Q: I have a 75-residue minibinder against a bacterial cupin domain-containing protein.

The target sequence is: MKIIQWNGAEFSPKEVKINVLIDNEKGKEIQILLAKDSVMKEHKAPFAIHVQVLSGKIWFEVEKEKFELNALDMISLEANVAHSLGGLENSIIRLSLNKSDSVQRVNAVLKKP

The starting design is: SLSREEKIELFLRESLEEYQKRFEDAREFAEFLNRHMGGSEEEKERRRQEILQEFANFFARNFQRDFRELLRALQ

The predicted pose of the binder on its target:
Amino acid sequence: MKIIQWNGAEFSPKEVKINVLIDNEKGKEIQILLAKDSVMKEHKAPFAIHVQVLSGKIWFEVEKEKFELNALDMISLEANVAHSLGGLENSIIRLSLNKSDSVQRVNAVLKKP
Amino acid sequence: SLSREEKIELFLRESLEEYQKRFEDAREFAEFLNRHMGGSEEEKERRRQEILQEFANFFARNFQRDFRELLRALQ
């Protein structure tokens, strides 16, 4: 059993801090401290992810669409989908990486005429 | 239509192409984390290798499962 404390984090002005809080065979739980006006430039994750705002407010951009996410909002992305985000307020973000992804390449090959 | 051998070759070729592309994405993600987490160059290298190994192991397990299923379907 492990209790994770997400609150009480200290932000550095205009900076992004990342802490991996859980790391096991099923995935990773990552705290992102996204200070107001800080930006995480476009990147991809090798696994499917959930990005949840625990506190604060952020913008999130994916496939040339920009969204505002408030506290408790979550966005789910498939592996390797490019995205960027930035703090509209000092924000605590939960990034969950999911290693239980299903690979269905067999069906594609079997369907070839 | 594709023969049994041609379907196997297609699966292997597409799996290799997917691995190469996704492995590069995992490397870039490791650099992204290293950029924001800091640490010594030794710690950054360890983190990079851990992330790359985690992806490689994940891909290998899924590849082995999928290849086995393909061979069963082609019996």

How does the design sit on the target?

A: It lies against it with two helices. On helix 1, binder F29 rests on target A45, P46 and L97, while binder F32, L33, H36 and M37 gather around target I18. On helix 2, binder F55 and F58 cover target F47, and binder L70, A73 and L74 meet target L110. These structures, like every gain, loss or neutral effect that follows, are computational estimates rather than measurements. Each mutant is built on and compared with the reference, meaning the best design so far.

Q: Can I order the binder substitution D25A without worrying about losing binding?

A: Yes, binding is predicted to improve. On helix 1, D25 forms a salt bridge with target K44 and a hydrogen bond with N80, whereas alanine simply rests against K44. A small nonpolar side chain apparently suits this spot better than those polar links. This mutant becomes the reference.

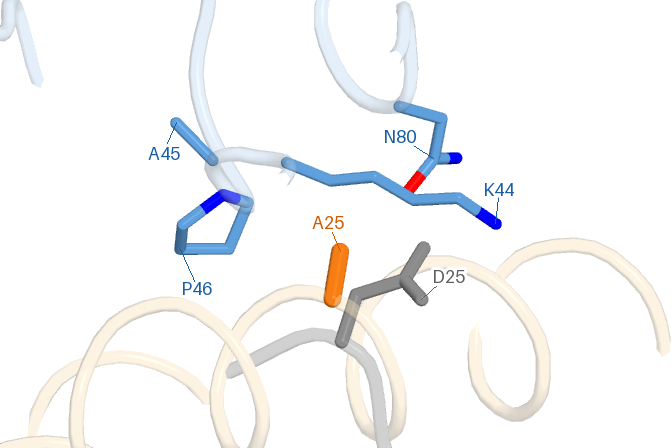
D25A beside target K44, A45, P46 and N80, with the old side chain gray, the new one orange and target residues blue. Throughout, dashed lines are the polar contacts of just the one model drawn; a bond that most other predictions lack is treated as absent in the text.

Q: In the model, does E54L tighten or loosen the complex?

A: It loosens the modelled complex greatly. E54, on helix 2, pairs with target K28 and K99, although the like charge of target D23 is nearby. The leucine mutant has no reliable placement, plausibly because it cannot form either salt bridge.

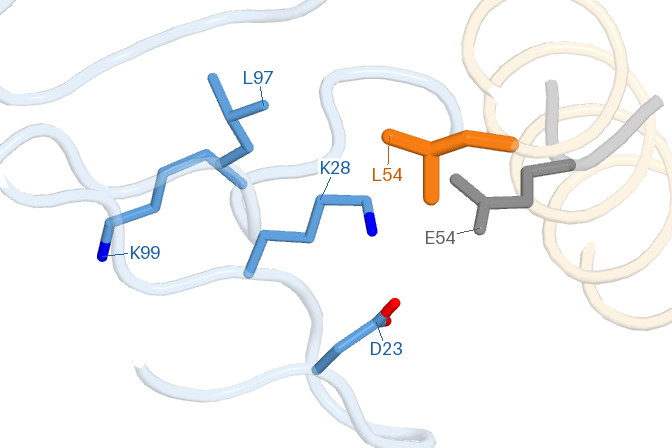
E54L with target D23, K28, L97 and K99.

Q: Is the effect of R22Q on affinity positive, negative or null?

A: Negative, by prediction. From helix 1, R22 hydrogen-bonds to the backbone of target P46, leans on A79 and pairs with D101. The shorter, uncharged glutamine only grazes P46 and A79, and binder D66 loses its salt bridge to target R105. Reach and charge probably both matter.

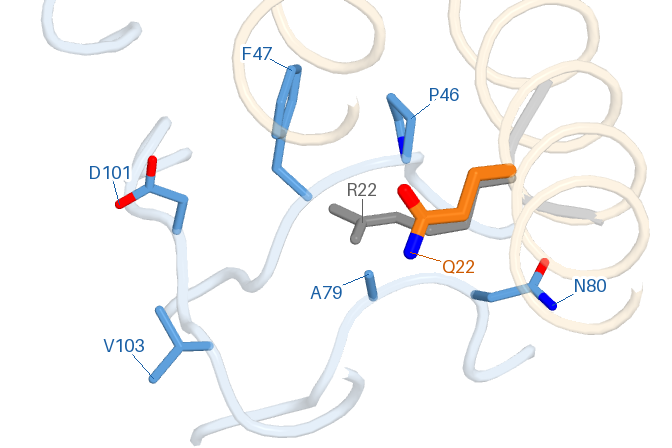
R22Q with target P46, A79, N80 and D101.

Q: Would A25N disrupt binding?

A: Yes, predicted binding is severely disrupted. Alanine fits against target K44, but with asparagine no convincing bound arrangement emerges. Since alanine also beats aspartate, this position seems to dislike larger polar groups.

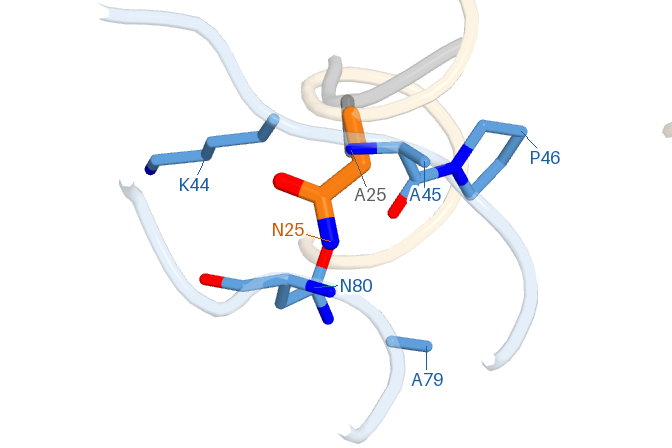
A25N laid onto the earlier design's pose, near target K44, P46 and N80.

Q: Does E14W make the binder stick better?

A: No, predicted binding stays roughly where it is. E14, on helix 1, only brushes target V109, while tryptophan spreads over target A108, V109 and K112. The broader contact brings no clear benefit, so the reference keeps glutamate.

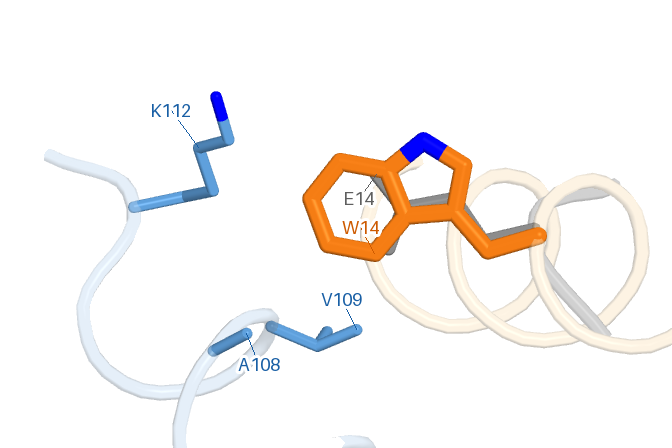
E14W with target A108, V109 and K112.

Q: Can I order R22D, A26D and F29A together without losing binding?

A: No, binding is expected to drop sharply, and the binder's position becomes uncertain. In the reference, all three helix 1 residues engage target P46, with R22 also pairing with target D101 and F29 reaching target L95 and L97. Adding acids while removing the ring probably spoils a largely nonpolar patch, though no single substitution can be blamed.

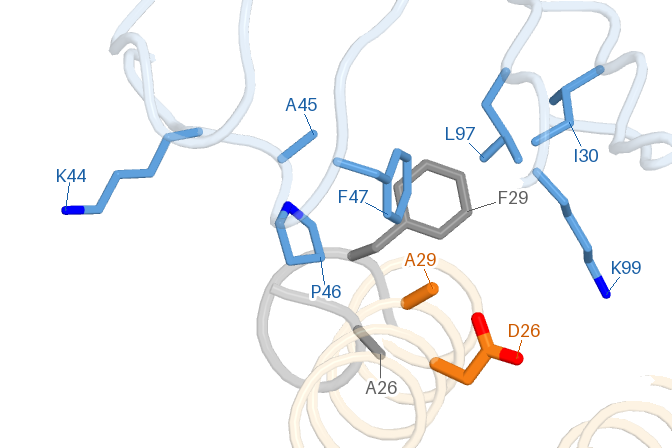
F29A and A26D with target I30, A45, P46 and L97.

Q: Do S15D, F58D and N62V together tighten or loosen the complex?

A: Neither; the modelled complex is about as tight. On helix 1, D15 gains a salt bridge to target R105. On helix 2, D58 keeps the ring's contacts with target F47 and K99 but not D101, and position 62 remains in faint contact. Binder E18, R22 and E54 each lose a salt bridge, so gains and losses may cancel. None of the three is kept.

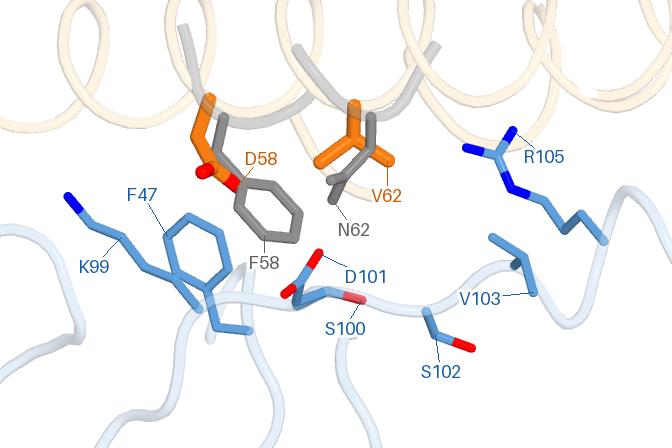
F58D and N62V with target F47, K99, D101 and R105.

Q: Is the effect of A73Y positive, negative or null?

A: Null, as computed. Near the end of helix 2, tyrosine rests on target L110 just as alanine does, while binder L74 loses that contact. It looks like an even trade, and alanine stays.

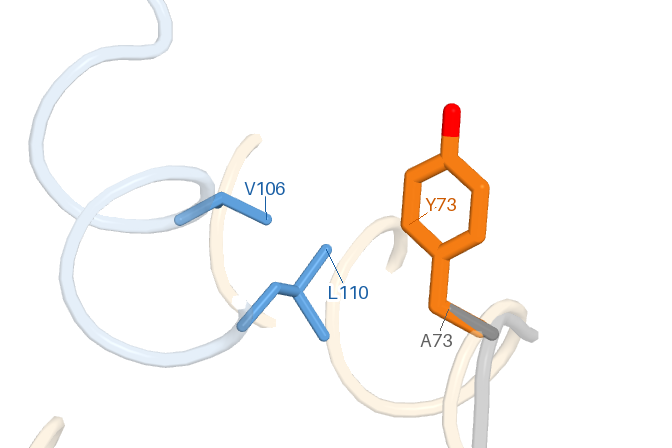
A73Y with target V106 and L110.

Q: Would R65Y disrupt binding?

A: Yes, predicted binding weakens. R65, on helix 2, skims target S102 and V103, and tyrosine settles more fully on V103. These contacts do not explain the decline.

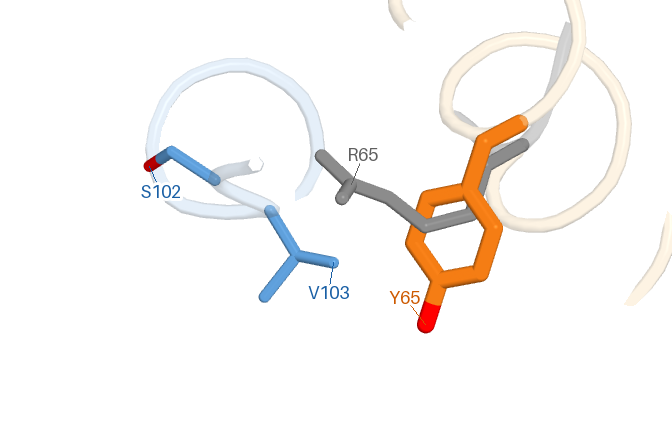
R65Y with target S102 and V103.

Q: My panel includes a mutant with K7Q, F29Y and L33A. Does it stick better?

A: No, it is predicted to bind far worse, with no dependable docking. In the reference, these helix 1 positions meet target V109, the patch around P46 and L97, and I18, respectively. Burying a hydroxyl at 29 or shortening 33 could be costly, but the effects are not separated.

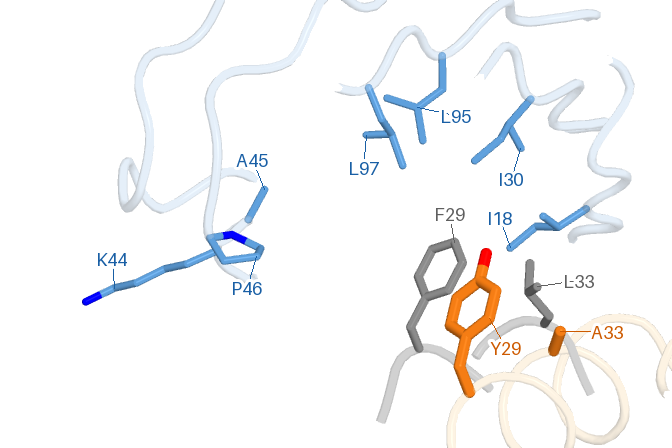
F29Y and L33A with target I18, P46, L95 and L97.

Q: Can I safely order K7S?

A: Yes, binding is expected to hold steady. Serine scarcely reaches target V109, where lysine rests, and binder L2 loses its backbone hydrogen bond to target P113. Those contacts seem dispensable, but without a gain the reference stands.

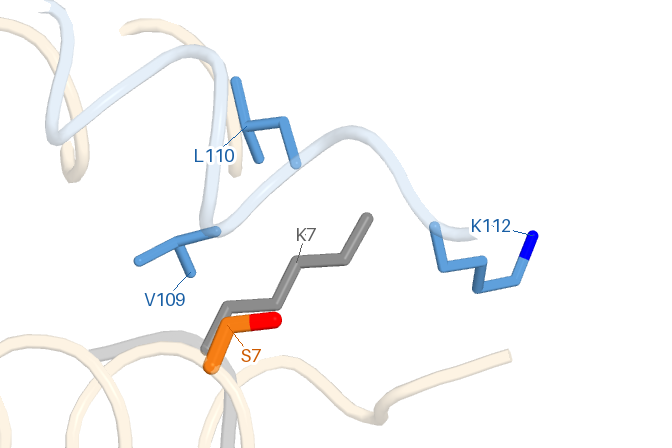
K7S with target V109, L110 and K112.

Q: Do S1F, E54L and F59W together tighten or loosen the complex?

A: They loosen the modelled complex greatly. At the binder's N terminus, F1 makes fuller contact with target P113, while W59 on helix 2 only grazes target R105, as phenylalanine does. L54 lies against target K28 and F47 but lacks both salt bridges. Since E54L alone is very damaging, it is the likeliest cause.

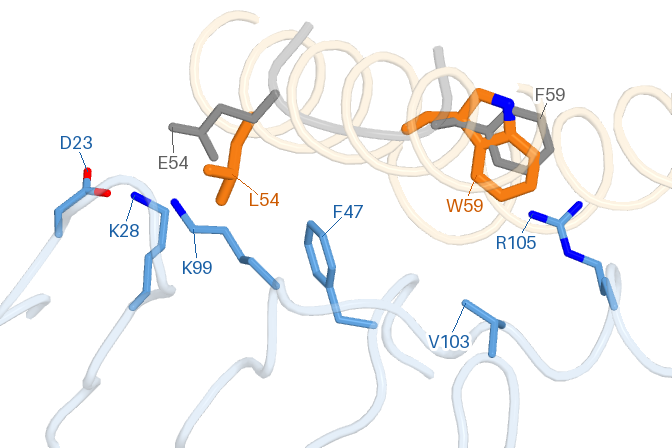
E54L and F59W with target K28, F47, K99 and R105.

Q: Is the effect of F58A on affinity positive, negative or null?

A: Positive, in the prediction. Alanine keeps the contact with target F47 and gives up those with K99 and D101. Binder K7 also shifts from target V109 to L110, and binder F11 from target R105 to Q104. Removing a bulky ring beside the target's polar loop may let the partners settle better. The new reference carries D25A and F58A.

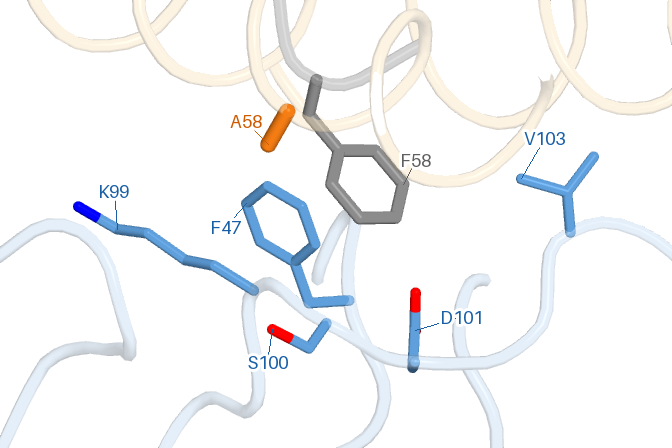
F58A with target F47, K99, S100 and D101.

Q: Would H36G disrupt binding?

A: No, predicted binding looks undisturbed. Late in helix 1, histidine lies against target V16 and I18, whereas glycine makes a backbone-to-backbone hydrogen bond with I18. That may offset lost packing, including binder F29 on target L95 and binder L33 on target I18. The reference is unchanged.

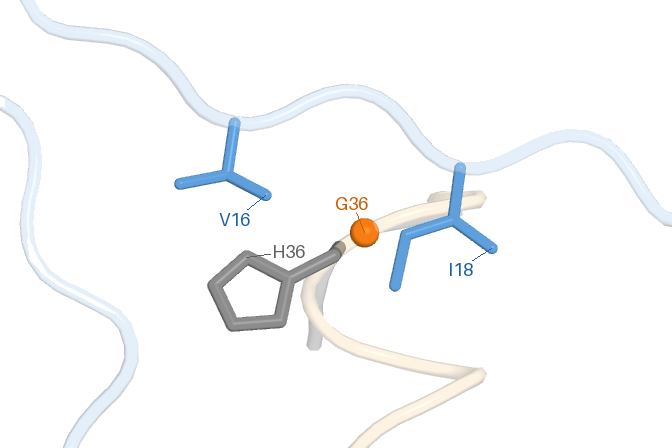
H36G with target V16 and I18.

Q: Does L10R make the binder stick better?

A: No, computed binding is about level. On helix 1, arginine keeps leucine's contact with target K112 and adds V109, but its positive charge near that lysine perhaps cancels the benefit. Leucine stays.

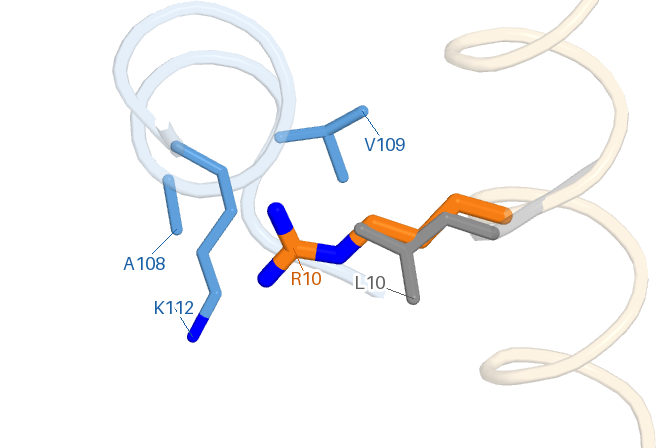
L10R with target A108, V109 and K112.

Q: Can I order F11Y without losing binding?

A: Yes, binding is predicted to hold. This helix 1 ring still meets target Q104 and V109 and now touches V106, while binder K7 stops packing against target L110. The hydroxyl seems tolerated without helping, and is not carried forward.

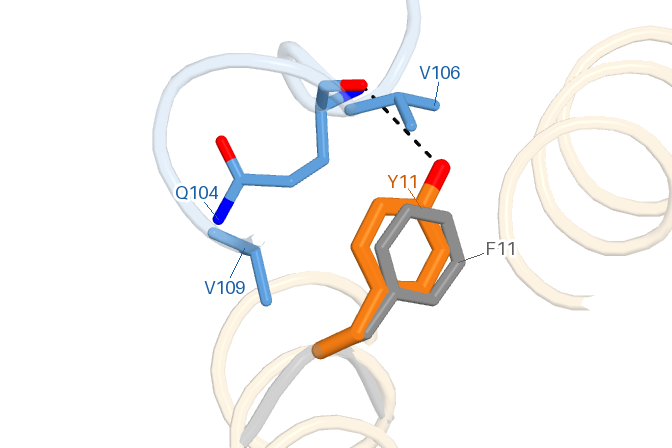
F11Y with target Q104, V106 and V109.

Q: Do F32M, R35E and H36G together tighten or loosen the complex?

A: They tighten the modelled complex. On helix 1, M32 keeps the ring's contacts with target M40 and H43 but leaves I18, to which binder G36 now bonds through its backbone. E35 just reaches target K41, where arginine has no steady contact. H36G alone is neutral, so the gain presumably needs the flexible methionine, the charge reversal or some combination. All three enter the reference.

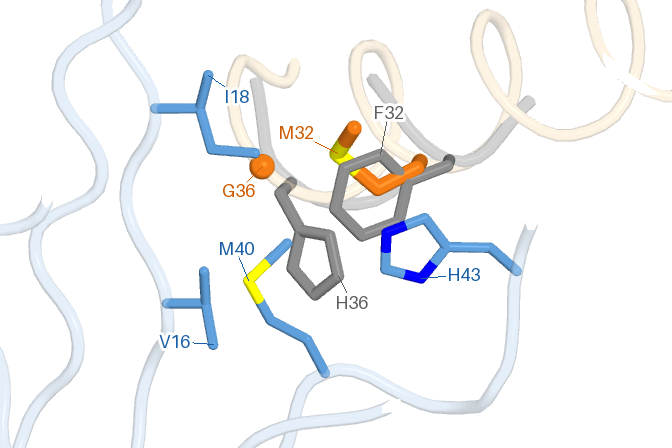
F32M and H36G with target V16, I18, M40 and H43.

Q: Is the joint effect of E28F, E35R and R65L positive, negative or null?

A: Strongly negative, by prediction, with no trustworthy bound structure. In the reference, binder E28 on helix 1 hydrogen-bonds to the backbone of target K44, and binder R65 to that of target S100 and D101. Nonpolar side chains cannot make these bonds, and R35 would return a positive charge near target K41. Any of these could contribute.

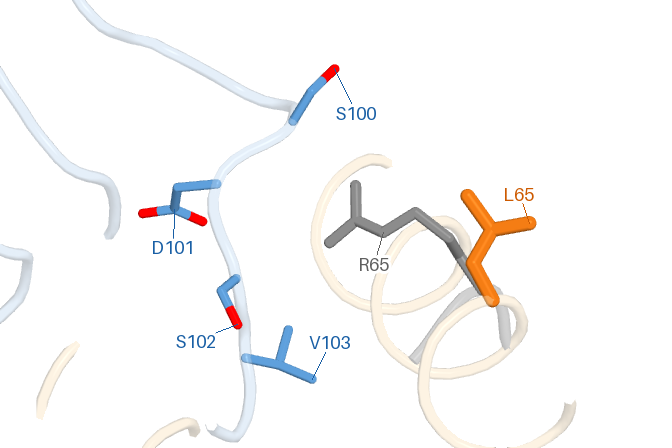
R65L laid onto the earlier design's pose, near target S100, D101, S102 and V103.

Q: Would A25E, G36N and N62E together disrupt binding?

A: Yes, predicted binding falls steeply. Binder E25 gains a salt bridge to target K44, but N36 trades the backbone bond with target I18 for packing against V16 and I18. Binder E62 lies against target D101, losing asparagine's hydrogen bonds to the K99 and D101 backbone. Lost backbone bonds and a larger polar group at 25 are plausible causes, though none is isolated.

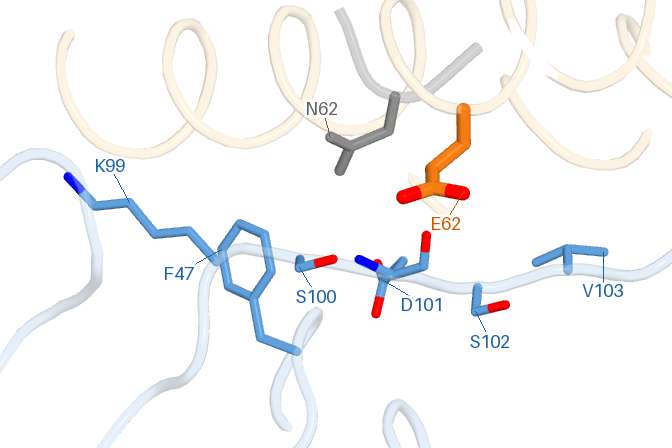
N62E with target K99, S100, D101 and S102.

Q: Which design comes out best overall?

A: The one carrying D25A, F32M, R35E, H36G and F58A. It is predicted to bind far better than the start, with a confidently modelled interface.

Its sequence is: SLSREEKIELFLRESLEEYQKRFEAAREFAEMLNEGMGGSEEEKERRRQEILQEFANAFARNFQRDFRELLRALQ

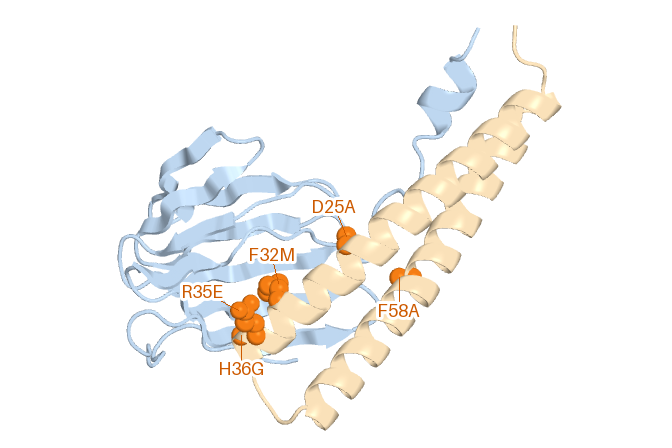
The whole final complex, with the target pale blue, the binder pale orange and side chains that differ from the start as orange spheres.

Q: What does this target want from a binder?

A: The predictions favor a nonpolar center, with binder F29 against target P46, L95 and L97, binder F55 against target F47, and small alanines at 25, 26 and 58. Around it they favor specific polar partners: binder R22 for target D101 and the P46 backbone, and binder E54 for target K28 and K99. Binder E28, G36, N62 and R65 hydrogen-bond to the target's backbone, and binder M32 covers target M40 and H43, although support for these, and for A26 and F29, comes mostly from combined substitutions.

They disfavor larger polar residues at binder position 25, loss of charge at 22 or 54, and tyrosine in place of R65. Extra bulk at 10, 11, 14 or 73, facing the target's C-terminal region, is tolerated but brings no predicted gain.